Q: The target is the bacterial UPF0234 protein IMW88_02080, or possibly one domain of it: MPSFDIVSRADLQLIDNAVNITRKEIANRFDFKDVPVELDLRKKEHLLVITTESEMKLNQIIDVLLSRTMRQGVDVKMYDLSKPVEPTGKLIRKTIPIRNGLSQEEAKKLVKYIKELGLKVQASVMDDMVRVSGKKIDDLQTVIQHCKKAPFDFALQFVNMKS

The starting binder is a nanobody: DVQLVESGGGSVQAGGSLRLSCAASGKTSSINRVGWFRQAPGKEREGVAAGHVAVDLTYYADSVKGRFTVSLDNAENTVYLQMNSLKPEDTALYYCAATRFIGRNALKPDAYDYWGQGTQVTVSS

Here is the predicted structure of the unmutated complex.
Amino acid sequence: MPSFDIVSRADLQLIDNAVNITRKEIANRFDFKDVPVELDLRKKEHLLVITTESEMKLNQIIDVLLSRTMRQGVDVKMYDLSKPVEPTGKLIRKTIPIRNGLSQEEAKKLVKYIKELGLKVQASVMDDMVRVSGKKIDDLQTVIQHCKKAPFDFALQFVNMKS
Amino acid sequence: DVQLVESGGGSVQAGGSLRLSCAASGKTSSINRVGWFRQAPGKEREGVAAGHVAVDLTYYADSVKGRFTVSLDNAENTVYLQMNSLKPEDTALYYCAATRFIGRNALKPDAYDYWGQGTQVTVSS
């Protein structure tokens, strides 16, 4: 039976590339001269930790990061920017989780959305992803197009298409 | 082919509040950042606040931080600037601006591709 999977997971090598380019770009900017900047990509923990002197500098670093991430072909919604900035000594720190699978709530939202499309497809939560199956590949493509346009606050990738 | 229309300007006493709106229309799906700028007579246009469309990332000029709040309603293609504790120095023509591209300073005018016509804010002492 034709099927595909909906996941929320980025290739960490592409994110690592974006982080490395961001470090180089920030280091060359005049407005960051003598400004402490650390970007710590903790791949195993799916975390990016940014330390700098102020929220203004932090947000400028993140803006560059988002630009470079988009150039790697990665949806910037893979970064969870919701955590508050924390003081750390005389500096500030932002911990940015990188989405690693759909949460149960996100997966349930996705299944509900797909069911409301009214297509002859089955959508089910499979651990940290959603599997969509149906008899017609055209119906599966229609699900993908609607999900791409949906106003979710999390990133989606469509993988493992089987006929 | 993106059009921006500001509204909500007016006159207010110092210490008061105003809420500006910017309605976006046209090919808005590729817009990544929206900003608010202002220009007082005889001064250069300056960045006030900006927000990313897809993620929770905002930018504020030091002169307005803590007093102004930018917010976005993606369902209505509308951006708001809530201006509290207004001062006579805030008197200016306020512009909404939008861009497809990020990675440049969010409060600099040259980082933006599309501009509205502006709405006047006057703060009397």
């Amino acid at each position: 039976m034709p099927s595909f999977d909906i996941v929320s997971r980025a290739d960490l090598q592409l994110i690592d590339n974006a982080v490395n380019i961001t470090r180089k770009e920030i280091a060359n900017r005049f407005d960051f001269k003598d400004v402490p900047v650390e970007l710590d990509l903790r791949k195993k923990e799916h975390l990016l930790v940014i330390t700098t002197e102020s929220e203004m500098k932090l947000n400028q670093i993140i803006d560059v990061l988002l630009s470079r991430t988009m150039r790697q072909g990665v949806d910037v919604k893979m970064y969870d920017l919701s955590k508050p900035v924390e003081p750390t000594g005389k500096l500030i720190r932002k911990t940015i989780p990188i989405r690693n699978g759909l949460s149960q709530e996100e997966a349930k939202k996705l299944v509900k959305y797909i069911k409301e499309l009214g297509l002859k497809v089955q959508a089910s939560v499979m651990d940290d992803m959603v599997r969509v199956s149906g008899k017609k590949i055209d119906d599966l493509q229609t699900v993908i197009q609607h999900c791409k346009k949906a106003p979710f606050d999390f990133a989606l990738q469509f993988v493992n298409m089987k006929s | 082919d993106v059009q921006l229309v500001e509204s909500g300007g007016g006159s207010v006493q110092a210490g008061g509040s105003l809420r500006l709106s910017c309605a976006a229309s046209g090919k808005t799906s590729s817009i990544n950042r929206v900003g608010w700028f202002r220009q007082a007579p005889g001064k250069e246009r300056e960045g006030v606040a900006a927000g990313h469309v897809a993620v929770d990332l905002t930018y504020y000029a030091d002169s307005v931080k803590g007093r102004f709040t930018v917010s976005l309603d993606n369902a209505e293609n509308t951006v708001y600037l809530q201006m509290n504790s207004l001062k006579p120095e805030d008197t200016a023509l306020y512009y909404c601006a939008a861009t497809r591209f990020i990675g440049r300073n969010a409060l600099k005018p040259d980082a933006y591709d599309y501009w509205g016509q502006g709405t006047q804010v006057t703060v009397s002492s």

How does it sit?

A: Structures and outcomes here are all computed, with each effect taken from comparing predicted interfaces, not from measurement. Numbering runs sequentially along each chain, with no antibody scheme.

The nanobody lies against a mostly helical surface. Its CDR2 residues His52, Ala54, Val55 and Leu57 cover the target's Ile62, Leu66, Val76, Lys77 and Leu81, while its Thr58 backbone hydrogen-bonds to target Asn59. Target Asp63 forms a salt bridge with Arg33 of CDR1 and hydrogen bonds with the binder's Tyr59 and Gly103 backbone. Ile102 of CDR3 rests on target Leu66, Ser67 and Met70.

Q: What does Val55Leu + Leu57Tyr do in CDR2?

A: Predicted affinity falls sharply, and the starting design stays. Val55 sits against target Val76 and Leu81, and Leu57 against target Asn59 and Ile62, but the mutant has no reliable placement. Larger side chains may crowd this patch, though the pair doesn't show which is responsible.

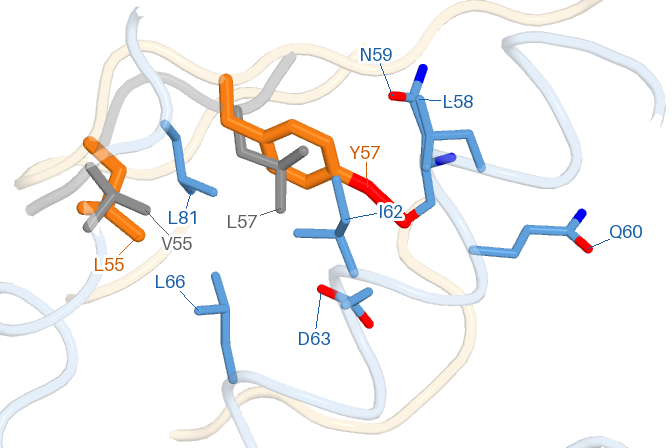
Val55Leu + Leu57Tyr near target Asn59, Ile62, Leu66 and Leu81, with old side chains gray, new ones orange and target residues blue. Here and below, any dashes link polar atoms that lie close in one sampled model; some don't hold up in repeat predictions, and the text doesn't count them.

Q: And Ile102Leu, in CDR3?

A: It scores above the start and becomes the best design so far. Leucine keeps isoleucine's contact with target Leu66 and Ser67 and adds Asp63, but gives up Met70 and a backbone hydrogen bond to Ser67. Its different branching may fit the helix better, though this exchange doesn't obviously explain the gain.

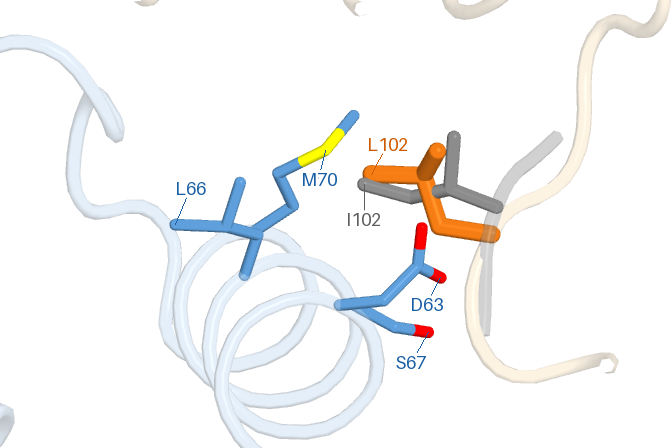
Ile102Leu beside target Asp63, Leu66, Ser67 and Met70.

Q: What about Val55Leu + Tyr59Pro?

A: The mutant scores far below the best design so far and is dropped. It cannot be placed with confidence. Val55 lies against target Val76, Lys77 and Leu81, while the binder's Tyr59 touches target Asn59 and hydrogen-bonds to Asp63. Proline cannot make that bond and may distort the backbone, but either change could be at fault.

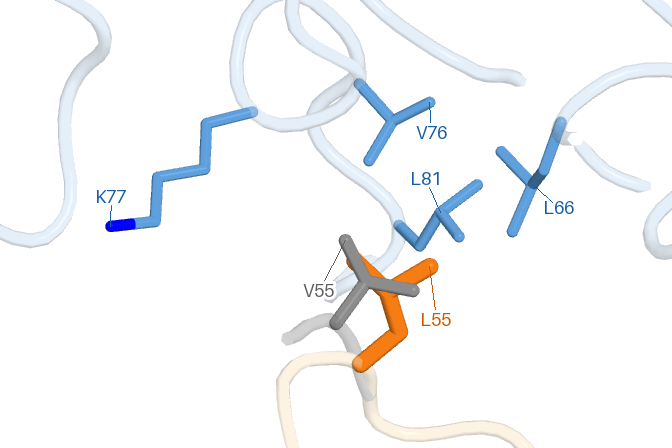
Val55Leu with target Leu66, Val76, Lys77 and Leu81.

Q: How does Gly103Ser fare?

A: Predicted affinity drops steeply, so glycine stays. The backbone of this CDR3 residue hydrogen-bonds to target Arg29 and Asp63, whereas with serine no dependable binding arrangement emerges. Such a close approach probably needs glycine's small size or its unusual backbone freedom.

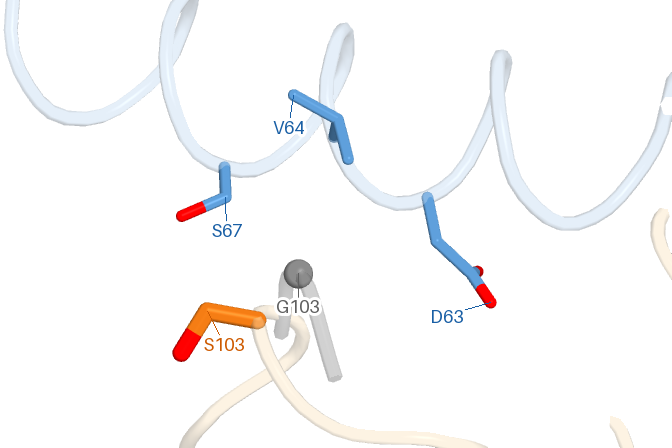
Gly103Ser next to target Asp63, Val64 and Ser67.

Q: What happens with Thr58His in CDR2?

A: It scores about level with the best design so far, which keeps threonine. Both residues hydrogen-bond to target Asn59 through the backbone, which probably explains why this side-chain swap matters little.

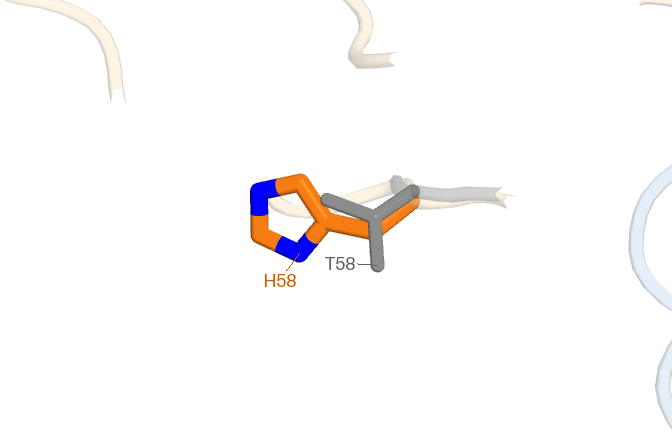
Thr58His, with no target residue close enough to be drawn.

Q: And Arg104Lys in CDR3?

A: Predicted affinity rises, and lysine is carried forward. Both side chains are positively charged, and both only graze target Asp63, so the contacts leave the improvement unexplained.

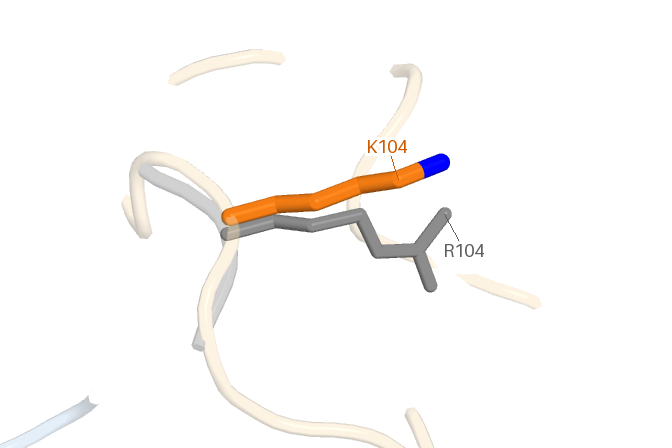
Arg104Lys, with no target residue near enough to show.

Q: What comes of Tyr59Leu + Leu107Phe?

A: This mutant scores above the best design so far and replaces it. In CDR2, tyrosine's hydrogen bonds to target Asp63 and the Asn59 backbone give way to leucine lying against target Asn59 and Gln60. In CDR3, Phe107 only brushes target Met56, as leucine did.

Elsewhere, the binder's His52 gains a hydrogen bond to Asp63, perhaps making up for the tyrosine. Its Leu102 trades contact with Asp63 for a backbone bond to target Ser67. Neither change can be credited alone.

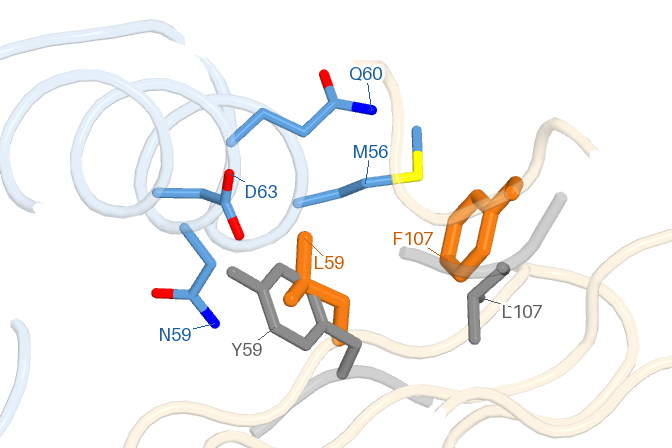
Tyr59Leu + Leu107Phe with target Met56, Asn59, Gln60 and Asp63.

Q: What does Phe107Arg do?

A: It brings a large fall in predicted affinity, and phenylalanine stays. Arginine actually makes fuller contact with target Met56, and binder Leu102 touches target Asp63 again. Pressing a charged group against nonpolar methionine may cost more than the added contact returns.

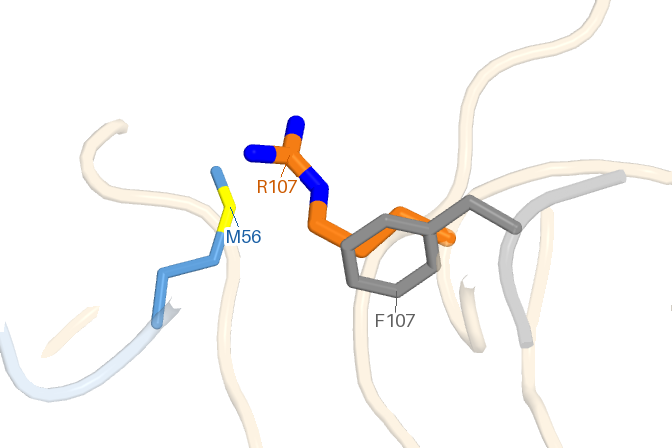
Phe107Arg beside target Met56.

Q: How about Val55Leu by itself?

A: It scores far below the best design so far, so valine remains. Leucine keeps the contacts with target Val76, Lys77 and Leu81 and also reaches Leu66. The chemistry suits this largely hydrophobic patch, so size or shape is the likelier problem. This change could also account for both earlier losses that included it.

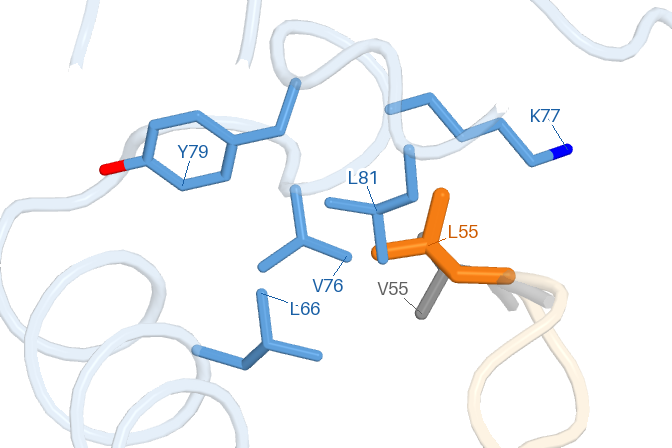
Val55Leu among target Leu66, Val76, Lys77, Tyr79 and Leu81.

Q: And Leu102Asp + Ala106Trp in CDR3?

A: Predicted affinity goes up, making this the best design so far. Leu102 lay on target Leu66 and Ser67. Aspartate instead forms a salt bridge with target Arg29, hydrogen-bonds to Ser67 and touches Asp63. Ala106 had no consistent contact, whereas tryptophan covers target Met56 and Asn59.

The nanobody also shifts. Its Asn32 takes over from His52 in bonding to Asp63, and its Leu59 reaches target Glu55 and Met56. Its Val55 leaves target Lys77, and its Leu57 leaves Asp63. Charge pairing and a broad ring over methionine are both plausible gains, but their shares can't be separated.

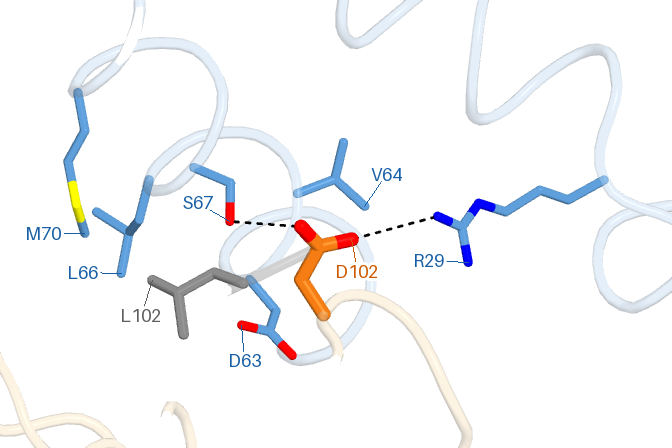
Leu102Asp with target Arg29, Asp63, Leu66 and Ser67.

Q: What is the effect of Thr28Ile + Thr58Ala?

A: The pair scores well below the best design so far, and this large loss rules it out. Position 28 in CDR1 has no lasting target contact either way. Ala58 loses the backbone bond to target Asn59 and hardly reaches it.

Although binder Trp106 gains contact with target Asp63, Asn32 loses its bond there, Leu57 leaves target Asn59, and Asp102 loses its salt bridge to target Arg29. Either change might unsettle the loops.

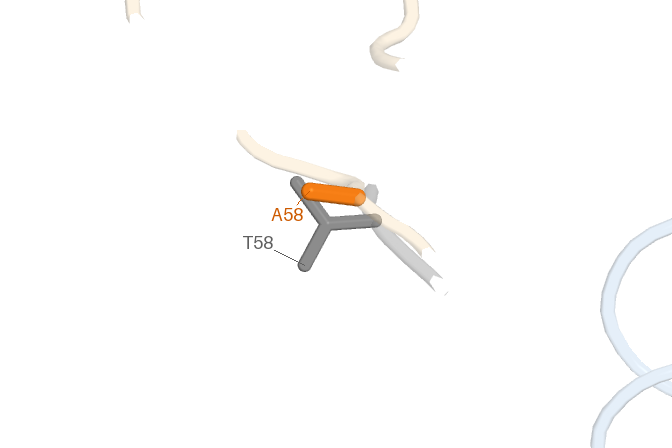
Thr58Ala, with no target residue within drawing distance.

Q: And Phe107Ser?

A: Predicted affinity is essentially unchanged, and phenylalanine is retained. In the current design its ring rests on target Met56, while serine makes no sustained contact.

The nanobody repositions. Its Asn32 moves from target Asp63 to Met70, His52 bonds to Asp63, Val55 regains target Lys77, and Leu59 leaves target Glu55 and Met56. These exchanges may balance out, and the ring appears dispensable.

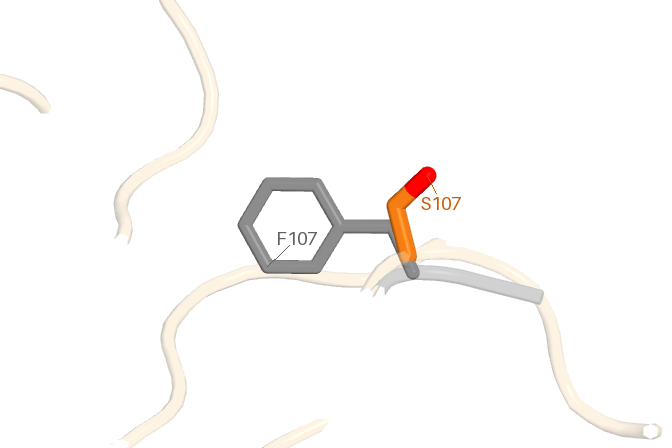
Phe107Ser, with the old binder laid onto the new pose and no target residue close enough to draw.

Q: What about Asp102Ser + Asn105Asp in CDR3?

A: Predicted affinity falls a long way, and neither change is kept. The mutant has no trustworthy placement. Serine cannot reproduce Asp102's salt bridge to target Arg29, and Asp105 would put a charge where asparagine lies on target Met56. Either could hurt.

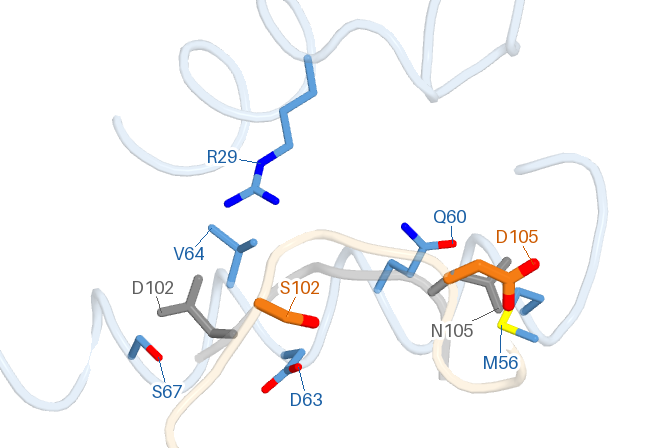
Asp102Ser + Asn105Asp laid onto the earlier design's pose, near target Arg29, Met56, Asp63 and Ser67.

Q: How does Val55Ile compare?

A: It scores far below the best design so far and is discarded. Valine nestles against target Leu66, Val76 and Leu81, but with isoleucine the docking becomes uncertain. Isoleucine preserves valine's branching and, like leucine, adds just one carbon, which suggests there is no room to spare.

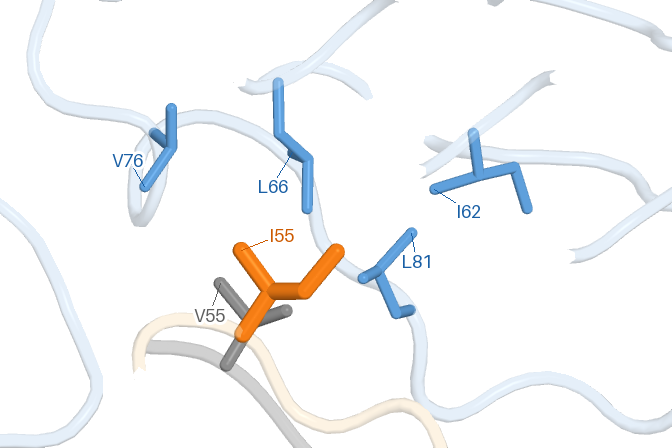
Val55Ile laid onto the earlier design's pose, among target Ile62, Leu66, Val76 and Leu81.

Q: And Thr58Ala + Gly103Gln?

A: Predicted affinity declines heavily, so the best design so far stands. No convincing complex is predicted. At stake are backbone bonds from Thr58 to target Asn59 and from Gly103 to target Arg29, Gln60 and Asp63. Glutamine probably fits poorly where even serine did, but Thr58Ala may contribute.

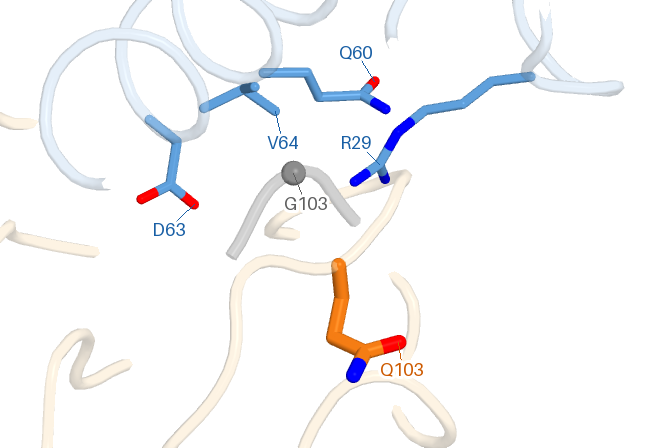
Gly103Gln laid onto the earlier design's pose, near target Arg29, Gln60, Asp63 and Val64.

Q: Which design is best overall?

A: The one carrying Tyr59Leu + Ile102Asp + Arg104Lys + Ala106Trp + Leu107Phe. It scores far above the start, and its interface is predicted with confidence. Its sequence is: DVQLVESGGGSVQAGGSLRLSCAASGKTSSINRVGWFRQAPGKEREGVAAGHVAVDLTLYADSVKGRFTVSLDNAENTVYLQMNSLKPEDTALYYCAATRFDGKNWFKPDAYDYWGQGTQVTVSS

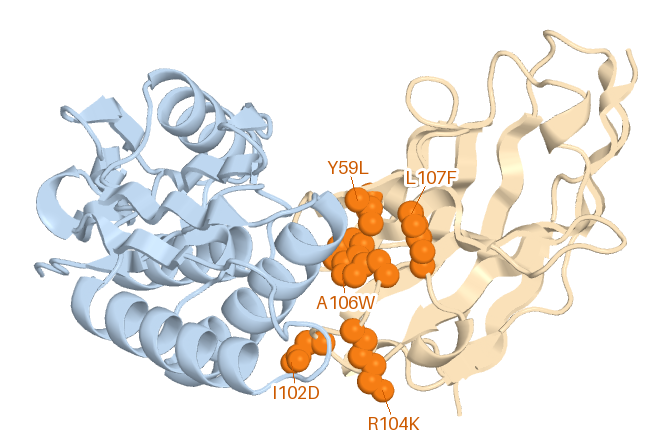
The whole final complex, with the target pale blue, the binder pale orange and side chains that differ from the start as orange spheres.

Q: What does this target want from a binder?

A: The predictions favor polar partners at the centre of the site and fitted nonpolar ones on either side. Target Asp63 is met by the binder's Arg33, Asn32 and Gly103 backbone, and target Arg29 by Asp102 and that same glycine. Target Asn59 takes a backbone bond from position 58, where threonine or histidine serves, and target Glu55 pairs with framework Lys65.

On one side, target Leu66, Val76 and Leu81 suit a small hydrophobic valine at 55, flanked by the binder's His52 and Leu57. On the other, target Met56 is covered by the binder's uncharged Leu59, Asn105, Trp106 and Phe107, though that last ring is optional. Lysine is favored over arginine at 104 for unclear reasons, and the advantages of Leu59, Asp102 and Trp106 are seen only in paired changes.

The predictions argue against enlarging Val55, replacing Gly103 or putting arginine at 107, and less firmly against alanine at 58. Extra contact is favored only when size and charge suit the surface it touches.